# Side-chain choices in a minibinder for a Streptomyces MarR regulator

The surface covered by the binder was a largely hydrophobic helical face near the target's N-terminus, bordered by polar loops and an arginine-rich patch. The target was a MarR-family DNA-binding transcriptional regulator from Streptomyces, and the binder was a helical protein of 90 residues.

Target sequence: MSQPRIISPDQVNGWFALLFTHATVTGRIDAVLMDQHKISFSTVEILCWLLEAEPQSVRGLSGKLVSVSPTRASRLVQGLIDAGHLQRGADQGDGRVSLISFTKSGRDFAETVRRTFEDSVKKYFVDPLNDDDIAALTRIWAKLENAEGPS

Starting binder sequence: PSFVDYAREVLEDIAELLEADDEGDRNRFSRVSAEGIAKLRRAFTGYYNDEFDPIPQDKAVKLVTLAYFLLFDPDPEELKEAEKILKEVE

A model of the two together, with the target as the first chain:
């Protein structure tokens, strides 16, 4: 019954606090995006990357997405095309890779969505934290990013 | 409800997410995903506070972590893996 745990209760709590706090914050942002624009959080990630660099292949976009598989990225892009926000263009050369770009109205839509997204990030992530919190998070993220370095 | 009961409900929610995704039903996807995350949080909280019959910690952590990512981005093969882990602790 009383077997030793590999990870302490505080360590387990820290791990799942990370997961569930992320879910809470992104869920609040997703609710705003769905209410105002009828799009998901994952869709806004696609739009924001395209605003940074247009045109792109779906494969190139998928490599930049955090939580979206290539298959789901393809579905989201097709939905945006069907809604008239994105378009497929002819690629260069042999036609094997189609590039995704905004339609004229699609770029305006994406700019509006990005504003909602940024306002929501400010409200649900930035405003609740003070400078000491941000500094601590920066140190924590740096430590975690280095965990895959030399053993 | 037990840890296993909550986890089973979450895996059923993930299966529904696959359907909603195939149908392009964004509203249902978001609602079911949010409900699944709430259930998963309750399962973990109950497990961590010793509210449930004990299960091996490595299995609980692995199942909760995998289910969490599936609630954002469901995949049929990863769902099968989560179901396998659940069966190991039933």
């Amino acid at each position: 019954m009383s077997q030793p745990r590999i990870i302490s209760p505080d360590q387990v709590n820290g791990w799942f606090a990370l997961l569930f706090t992320h879910a809470t914050v992104t869920g609040r942002i997703d609710a705003v995006l769905m209410d105002q624009h009828k799009i998901s959080f994952s869709t806004v990630e696609i739009l924001c990357w395209l605003l940074e660099a247009e045109p792109q292949s779906v494969r190139g976009l998928s490599g930049k997405l955090v939580s979206v598989s290539p298959t789901r990225a393809s579905r989201l892009v097709q939905g945006l095309i069907d809604a008239g926000h994105l378009q497929r263009g002819a690629d260069q050369g042999d036609g094997r890779v189609s590039l995704i770009s905004f339609t004229k109205s699609g770029r305006d839509f994406a700019e509006t969505v990005r504003r909602t997204f940024e306002d929501s990030v400010k409200k649900y992530f930035v405003d609740p934290l003070n400078d000491d919190d941000i500094a601590a998070l920066t140190r924590i993220w740096a430590k975690l990013e280095n965990a895959e370095g030399p053993s | 409800p037990s840890f296993v009961d909550y986890a089973r409900e979450v895996l059923e929610d993930i299966a529904e997410l696959l359907e909603a995704d195939d149908e392009g039903d964004r509203n249902r996807f978001s609602r079911v995903s949010a409900e699944g995350i709430a259930k998963l949080r309750r399962a973990f909280t109950g497990y961590y506070n010793d509210e449930f019959d004990p299960i091996p910690q490595d299995k609980a952590v692995k199942l909760v972590t995998l289910a969490y990512f599936l609630l954002f981005d469901p995949d049929p093969e990863e769902l099968k893996e989560a179901e396998k882990i659940l069966k190991e602790v039933e």

The binder's second and third helices lay across target F16, L19, F20 and A23, while D21 and D22 of its first helix formed salt bridges with target R75. Every structure and binding outcome here was computed, not measured. Each step applied one or two mutations to the baseline, meaning the best design up to that point.

## 1. R26E and F44A

Both mutations fell in binder helix 2, where R26 only grazed target S40, T43 and L76, and F44 rested against target V12, F16 and F20. The pair was predicted to be strongly advantageous and became the baseline.

E26 hydrogen-bonded to target S40 and T43, whose hydroxyls are natural partners for a carboxylate. A44 still touched both target phenylalanines, perhaps with less crowding. This step alone could not divide the credit.

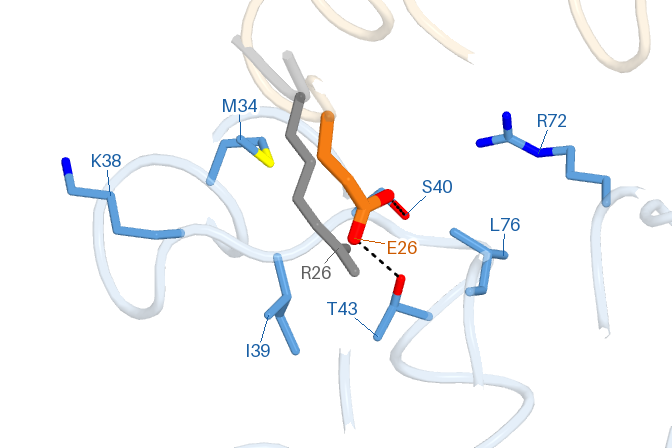
R26E near target S40, T43 and L76, with the old side chain gray, the new one orange and target residues blue. These views use one predicted model apiece and draw its polar contacts as dashes; a bond that most other predictions lack is treated as absent in the text.

## 2. Y48F and F69Y

Binder Y48, in helix 2, contacted target N13, while F69, in helix 3, brushed target L19. Exchanging these aromatics was predicted to be tolerated, without clear gain, so the baseline stayed.

F48 touched target P9 and N13, and Y69 had no persistent partner. Neither hydroxyl appeared to matter much, although opposing effects could have cancelled.

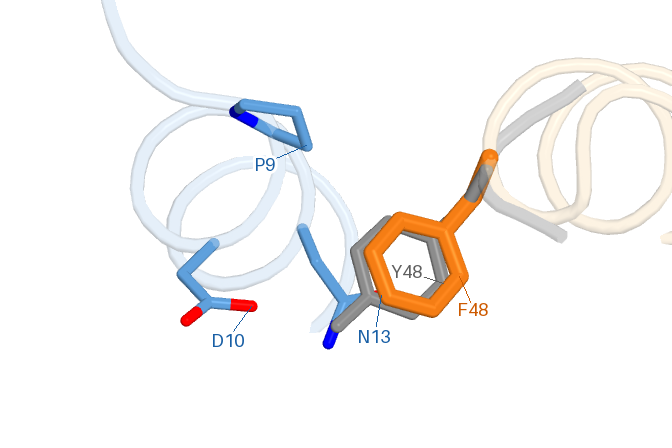
Y48F beside target P9, D10 and N13.

## 3. E26Y

Tyrosine replaced the binder glutamate that hydrogen-bonded to target S40 and T43. The mutation was computed to be unfavorable and was dropped.

Y26 leaned against target L76 but made neither hydrogen bond. The added hydrophobic contact apparently could not make up for the carboxylate.

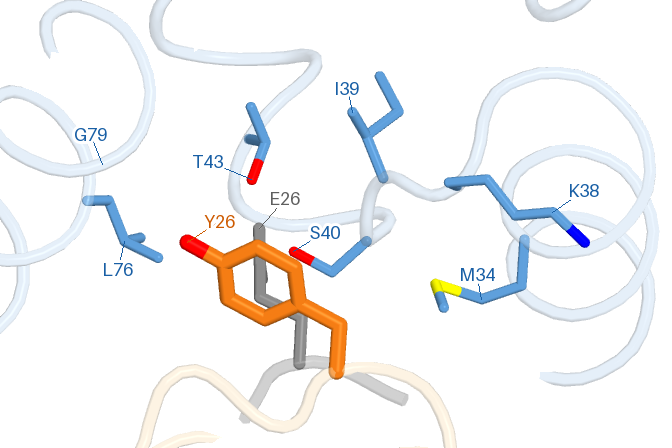
E26Y among target S40, T43 and L76.

## 4. I37L

I37, in binder helix 2, sat against target A23. Leucine was predicted to be tolerated there, leaving the ranking about level and the baseline unchanged.

L37 kept the same contact, suggesting that the small target alanine accepted either branching pattern.

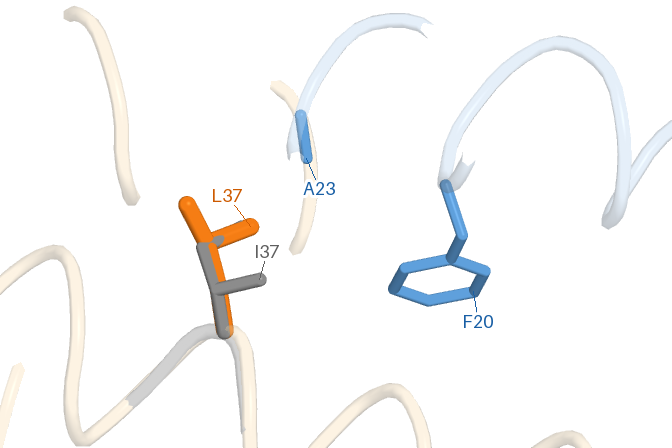
I37L next to target F20 and A23.

## 5. D50Y and Y68L

Binder loop residue D50 formed a salt bridge with target R5. Y68, in helix 3, lay against target L19 and A23 and hydrogen-bonded to H22 and the L19 backbone. Together the mutations were predicted to be severely damaging, and neither was kept.

Y50 only skimmed target P9. L68 touched target L19 and F20 but had no hydroxyl for hydrogen bonding, and binder D21 lost its salt bridges to target R72 and R75. Losing the polar anchoring of Y68 was a plausible cause, though that mutation was not tested alone.

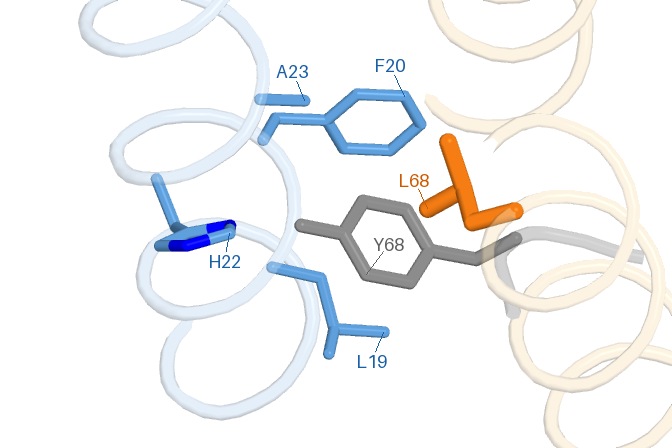
Y68L with target L19, F20, H22 and A23.

## 6. D50H

This time binder D50, the partner of target R5, changed by itself. Histidine was predicted to be tolerated, with too little difference to replace the baseline.

H50 made no lasting target contact. The salt bridge therefore seemed dispensable, as solvent-exposed ones often are, which pointed toward Y68L in step 5 without clearing D50Y.

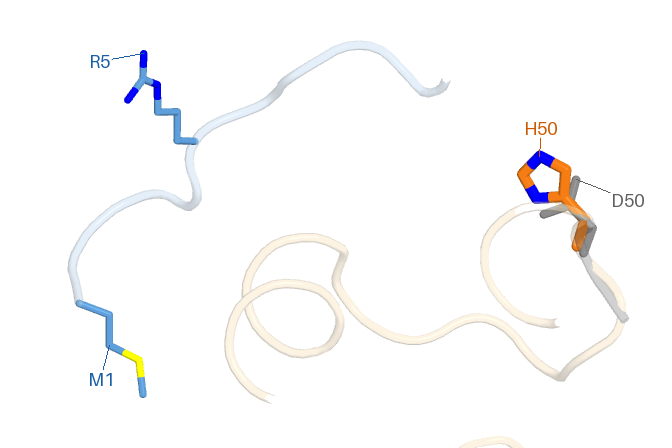
D50H near target M1 and R5.

## 7. Y48L

Binder Y48, which touched only target N13, became leucine. This mutation was computed to be favorable and was carried into the baseline.

L48 reached target V12 and F16 as well as N13. A compact aliphatic side chain probably fitted this hydrophobic face better than the rings of tyrosine or phenylalanine. The gain came despite the loss of the salt bridge from binder D50 to target R5, consistent with step 6.

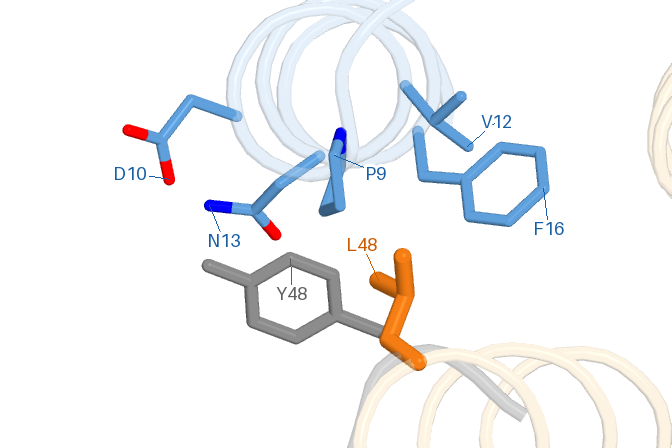
Y48L alongside target V12, N13 and F16.

## 8. I37N and R41M

In binder helix 2, I37 contacted target A23, while R41 ran along target F20 and hydrogen-bonded to T24. The baseline held, because the double mutation was predicted to be damaging.

N37 made only glancing contact with target F20 and A23, and M41 kept F20 but lost the T24 bond. A polar amide may have suited this nonpolar patch poorly, but either mutation could have contributed.

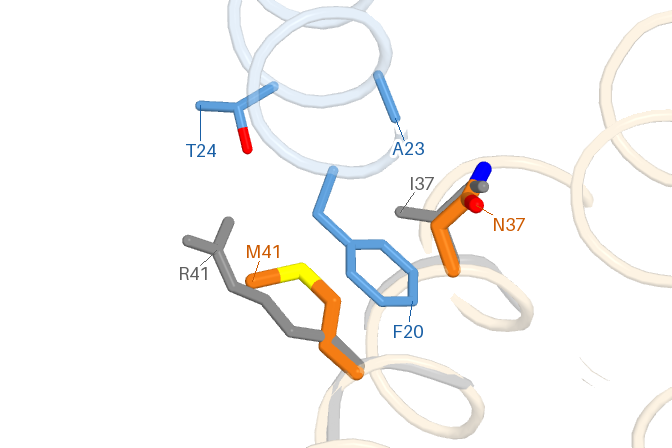
R41M and I37N opposite target F20, A23 and T24.

## 9. E26Q and R41V

In the current baseline, binder E26 hydrogen-bonded to target S40 and touched L76, while R41 engaged target F20 and T24. Replacing both was computed to be unfavorable, and the variant was set aside.

Q26 bonded to target S40 and T43 and contacted M34 and I39, while V41 retained only F20. The richer contacts of glutamine thus did not ensure a better design. The cost may have come from the missing negative charge, the shorter side chain at 41, or both.

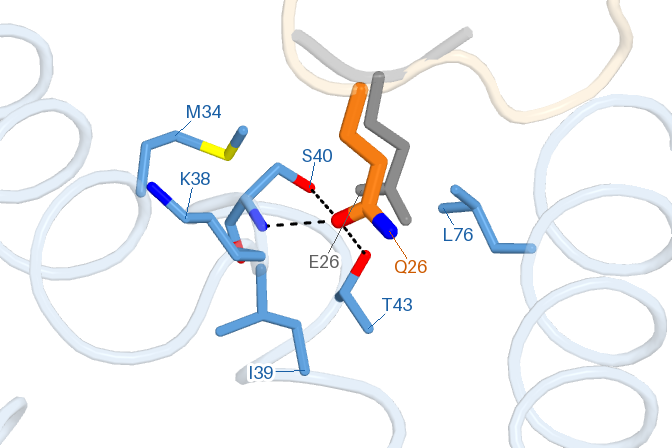
E26Q surrounded by target M34, I39, S40 and T43.

## 10. I37Y and Q57V

Binder I37 met target A23, and Q57, in helix 3, touched target I7 and V12 while hydrogen-bonding to the I7 backbone. The two mutations were predicted to be tolerated but brought no advance, so they were not retained.

Y37 still met target A23, whereas V57 lost the bond and scarcely reached target I6 and V12. As in step 6, a grip on the target's N-terminal tail looked optional.

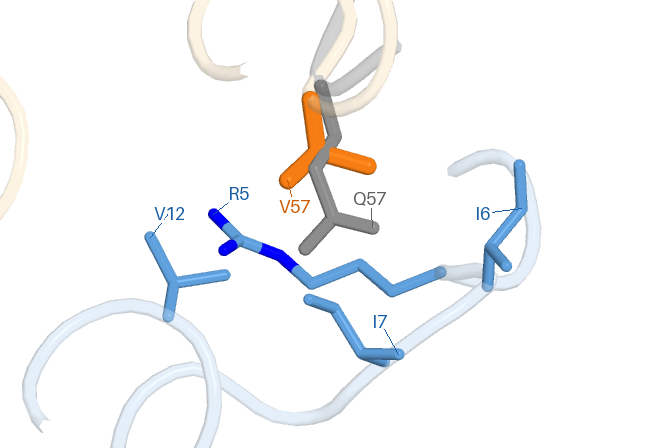
Q57V beside target I6, I7 and V12.

## 11. L40V and D73S

L40, in binder helix 2, pressed against target F20. D73, in the loop after helix 3, contacted target V68 and S69, hydrogen-bonding to both the backbone and side chain of S69. This combination, predicted to be damaging, was discarded.

V40 still reached target F20, but S73 had no stable contact. Release of the target loop offered the more visible explanation, although looser packing by valine could not be excluded.

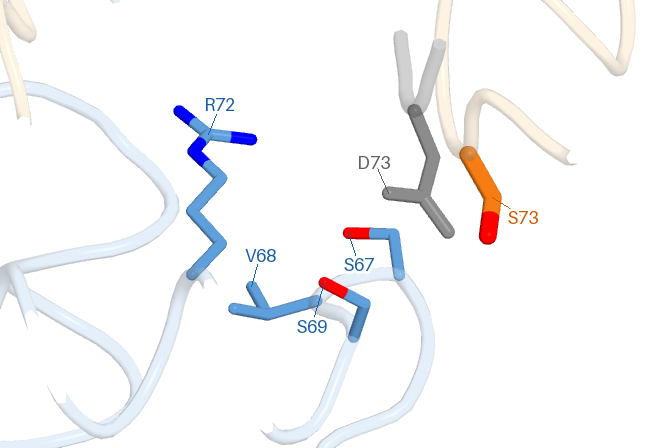
D73S near target S67, V68, S69 and R72.

## 12. R41Y

Binder R41, which contacted target F20 and bonded to T24, was now mutated alone. Tyrosine was predicted to be tolerated, ranking alongside the baseline without displacing it.

Y41 kept the F20 contact without the hydrogen bond, and binder I37 also reached F20. The T24 bond was apparently expendable, at least when a large side chain covered the target ring.

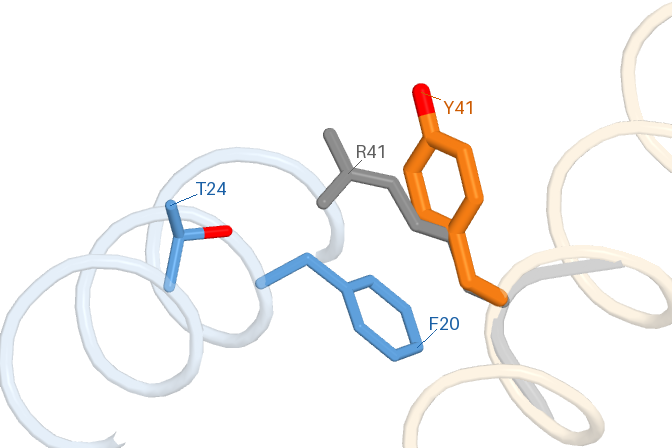
R41Y with target F20 and T24.

## 13. E26N

Asparagine took the place of binder E26, the partner of target S40 and L76. The change was computed to be highly unfavorable and was rejected.

The variant could not be placed reliably on the target, so no contacts could explain the result. Asparagine is both shorter than glutamate and uncharged, and either difference might have mattered.

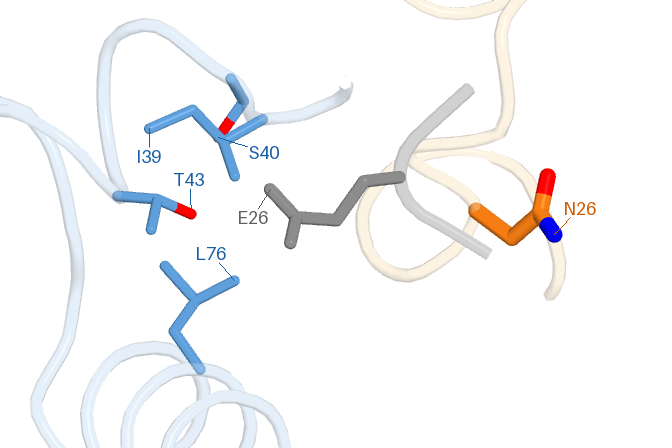
E26N overlaid on the baseline's pose, near target I39, S40, T43 and L76.

## 14. E26V and L48W

Binder E26 engaged target S40 and L76, while L48 nestled against target V12, N13 and F16. Mutating the two together was predicted to be very damaging, and the baseline remained.

V26 touched target M34 and offered no side-chain hydrogen bond. W48 lay against target P9, D10 and N13, away from V12 and F16, much like the earlier aromatics. Both losses may have counted.

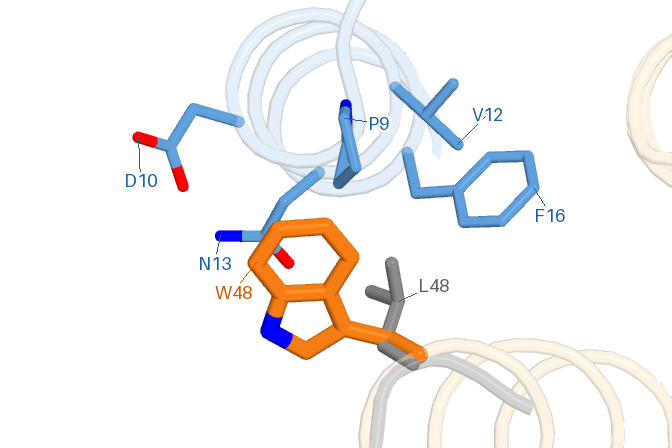
L48W among target P9, D10, V12, N13 and F16.

## 15. R41M and F72Y

Binder R41 contacted target F20 and T24, and F72, in helix 3, covered target H22 and A23. The pair was computed to be unfavorable and went no further.

Y72 preserved those contacts and added a hydrogen bond to target T26, while M41 kept F20 but lost T24. Methionine had also featured in step 8 and may have been a poor substitute, but it was never isolated. The contacts did not settle the cause.

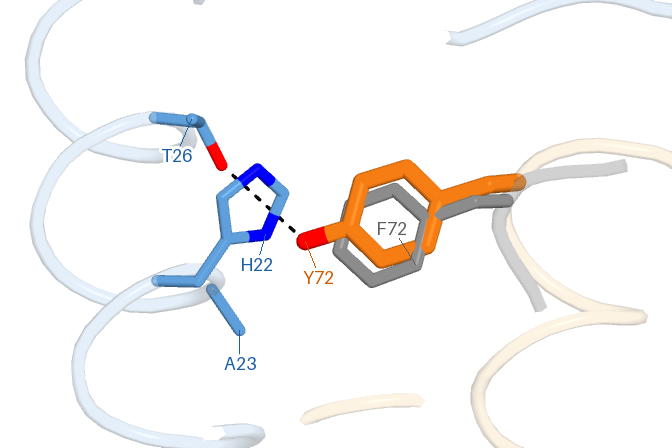
F72Y next to target H22, A23 and T26.

## 16. E26R

Binder E26, still bonded to target S40 and touching L76, reverted to the starting arginine. The reversal was predicted to be severely damaging, so glutamate stayed.

R26 merely grazed target K38. A positive charge was probably unwelcome beside that lysine and the nearby target arginines. This single mutation supported a major role for R26E in step 1, while leaving the contribution of F44A unknown.

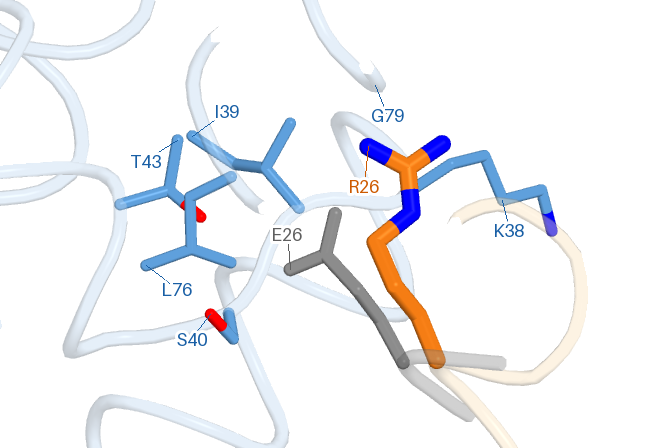
E26R near target K38, S40, T43 and L76.

## The resulting design and the target's preferences

The best design overall came from step 7 and carried R26E, F44A and Y48L. Together these were predicted to be strongly advantageous over the start, and the interface was modelled with confidence.

Final binder sequence: PSFVDYAREVLEDIAELLEADDEGDENRFSRVSAEGIAKLRRAATGYLNDEFDPIPQDKAVKLVTLAYFLLFDPDPEELKEAEKILKEVE

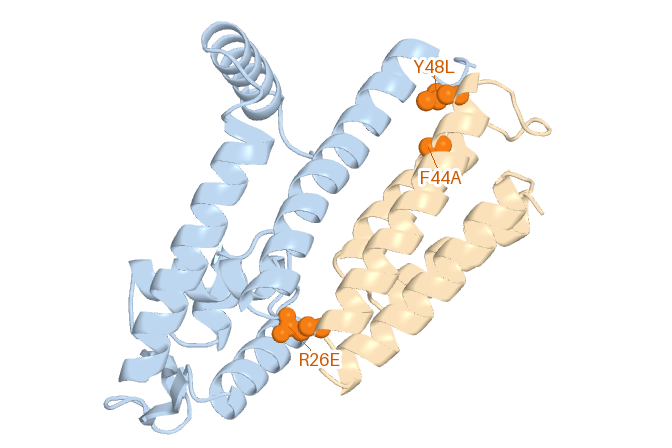
The whole final complex, with the target pale blue, the binder pale orange and side chains that differ from the start as orange spheres.

The predictions favored a hydrophobic center with well-placed polar groups around it. Their clearest preference was glutamate at binder position 26, which combined negative charge with the reach to bond to target S40. At 48 they favored leucine, which met target V12 and F16 where aromatics did not. Small A44, along with L40 and V64, covered the target's F16 and F20 patch. Position 37 accepted several largely nonpolar side chains, and 41 accepted arginine or tyrosine.

The favored design also kept binder Y68 bonded to target L19 and H22, D73 bonded to target S69, and acidic D21 and D22 facing the target arginines. Evidence for Y68 and D73 came only from paired mutations, and D21 and D22 were never varied. Bonds from binder D50 and Q57 to the target's tail seemed to matter less.

The predictions argued most directly against arginine, asparagine or tyrosine at 26. More tentatively, they discouraged tryptophan at 48, asparagine at 37, methionine or valine at 41, and removal of the hydrogen bonds at 68 and 73.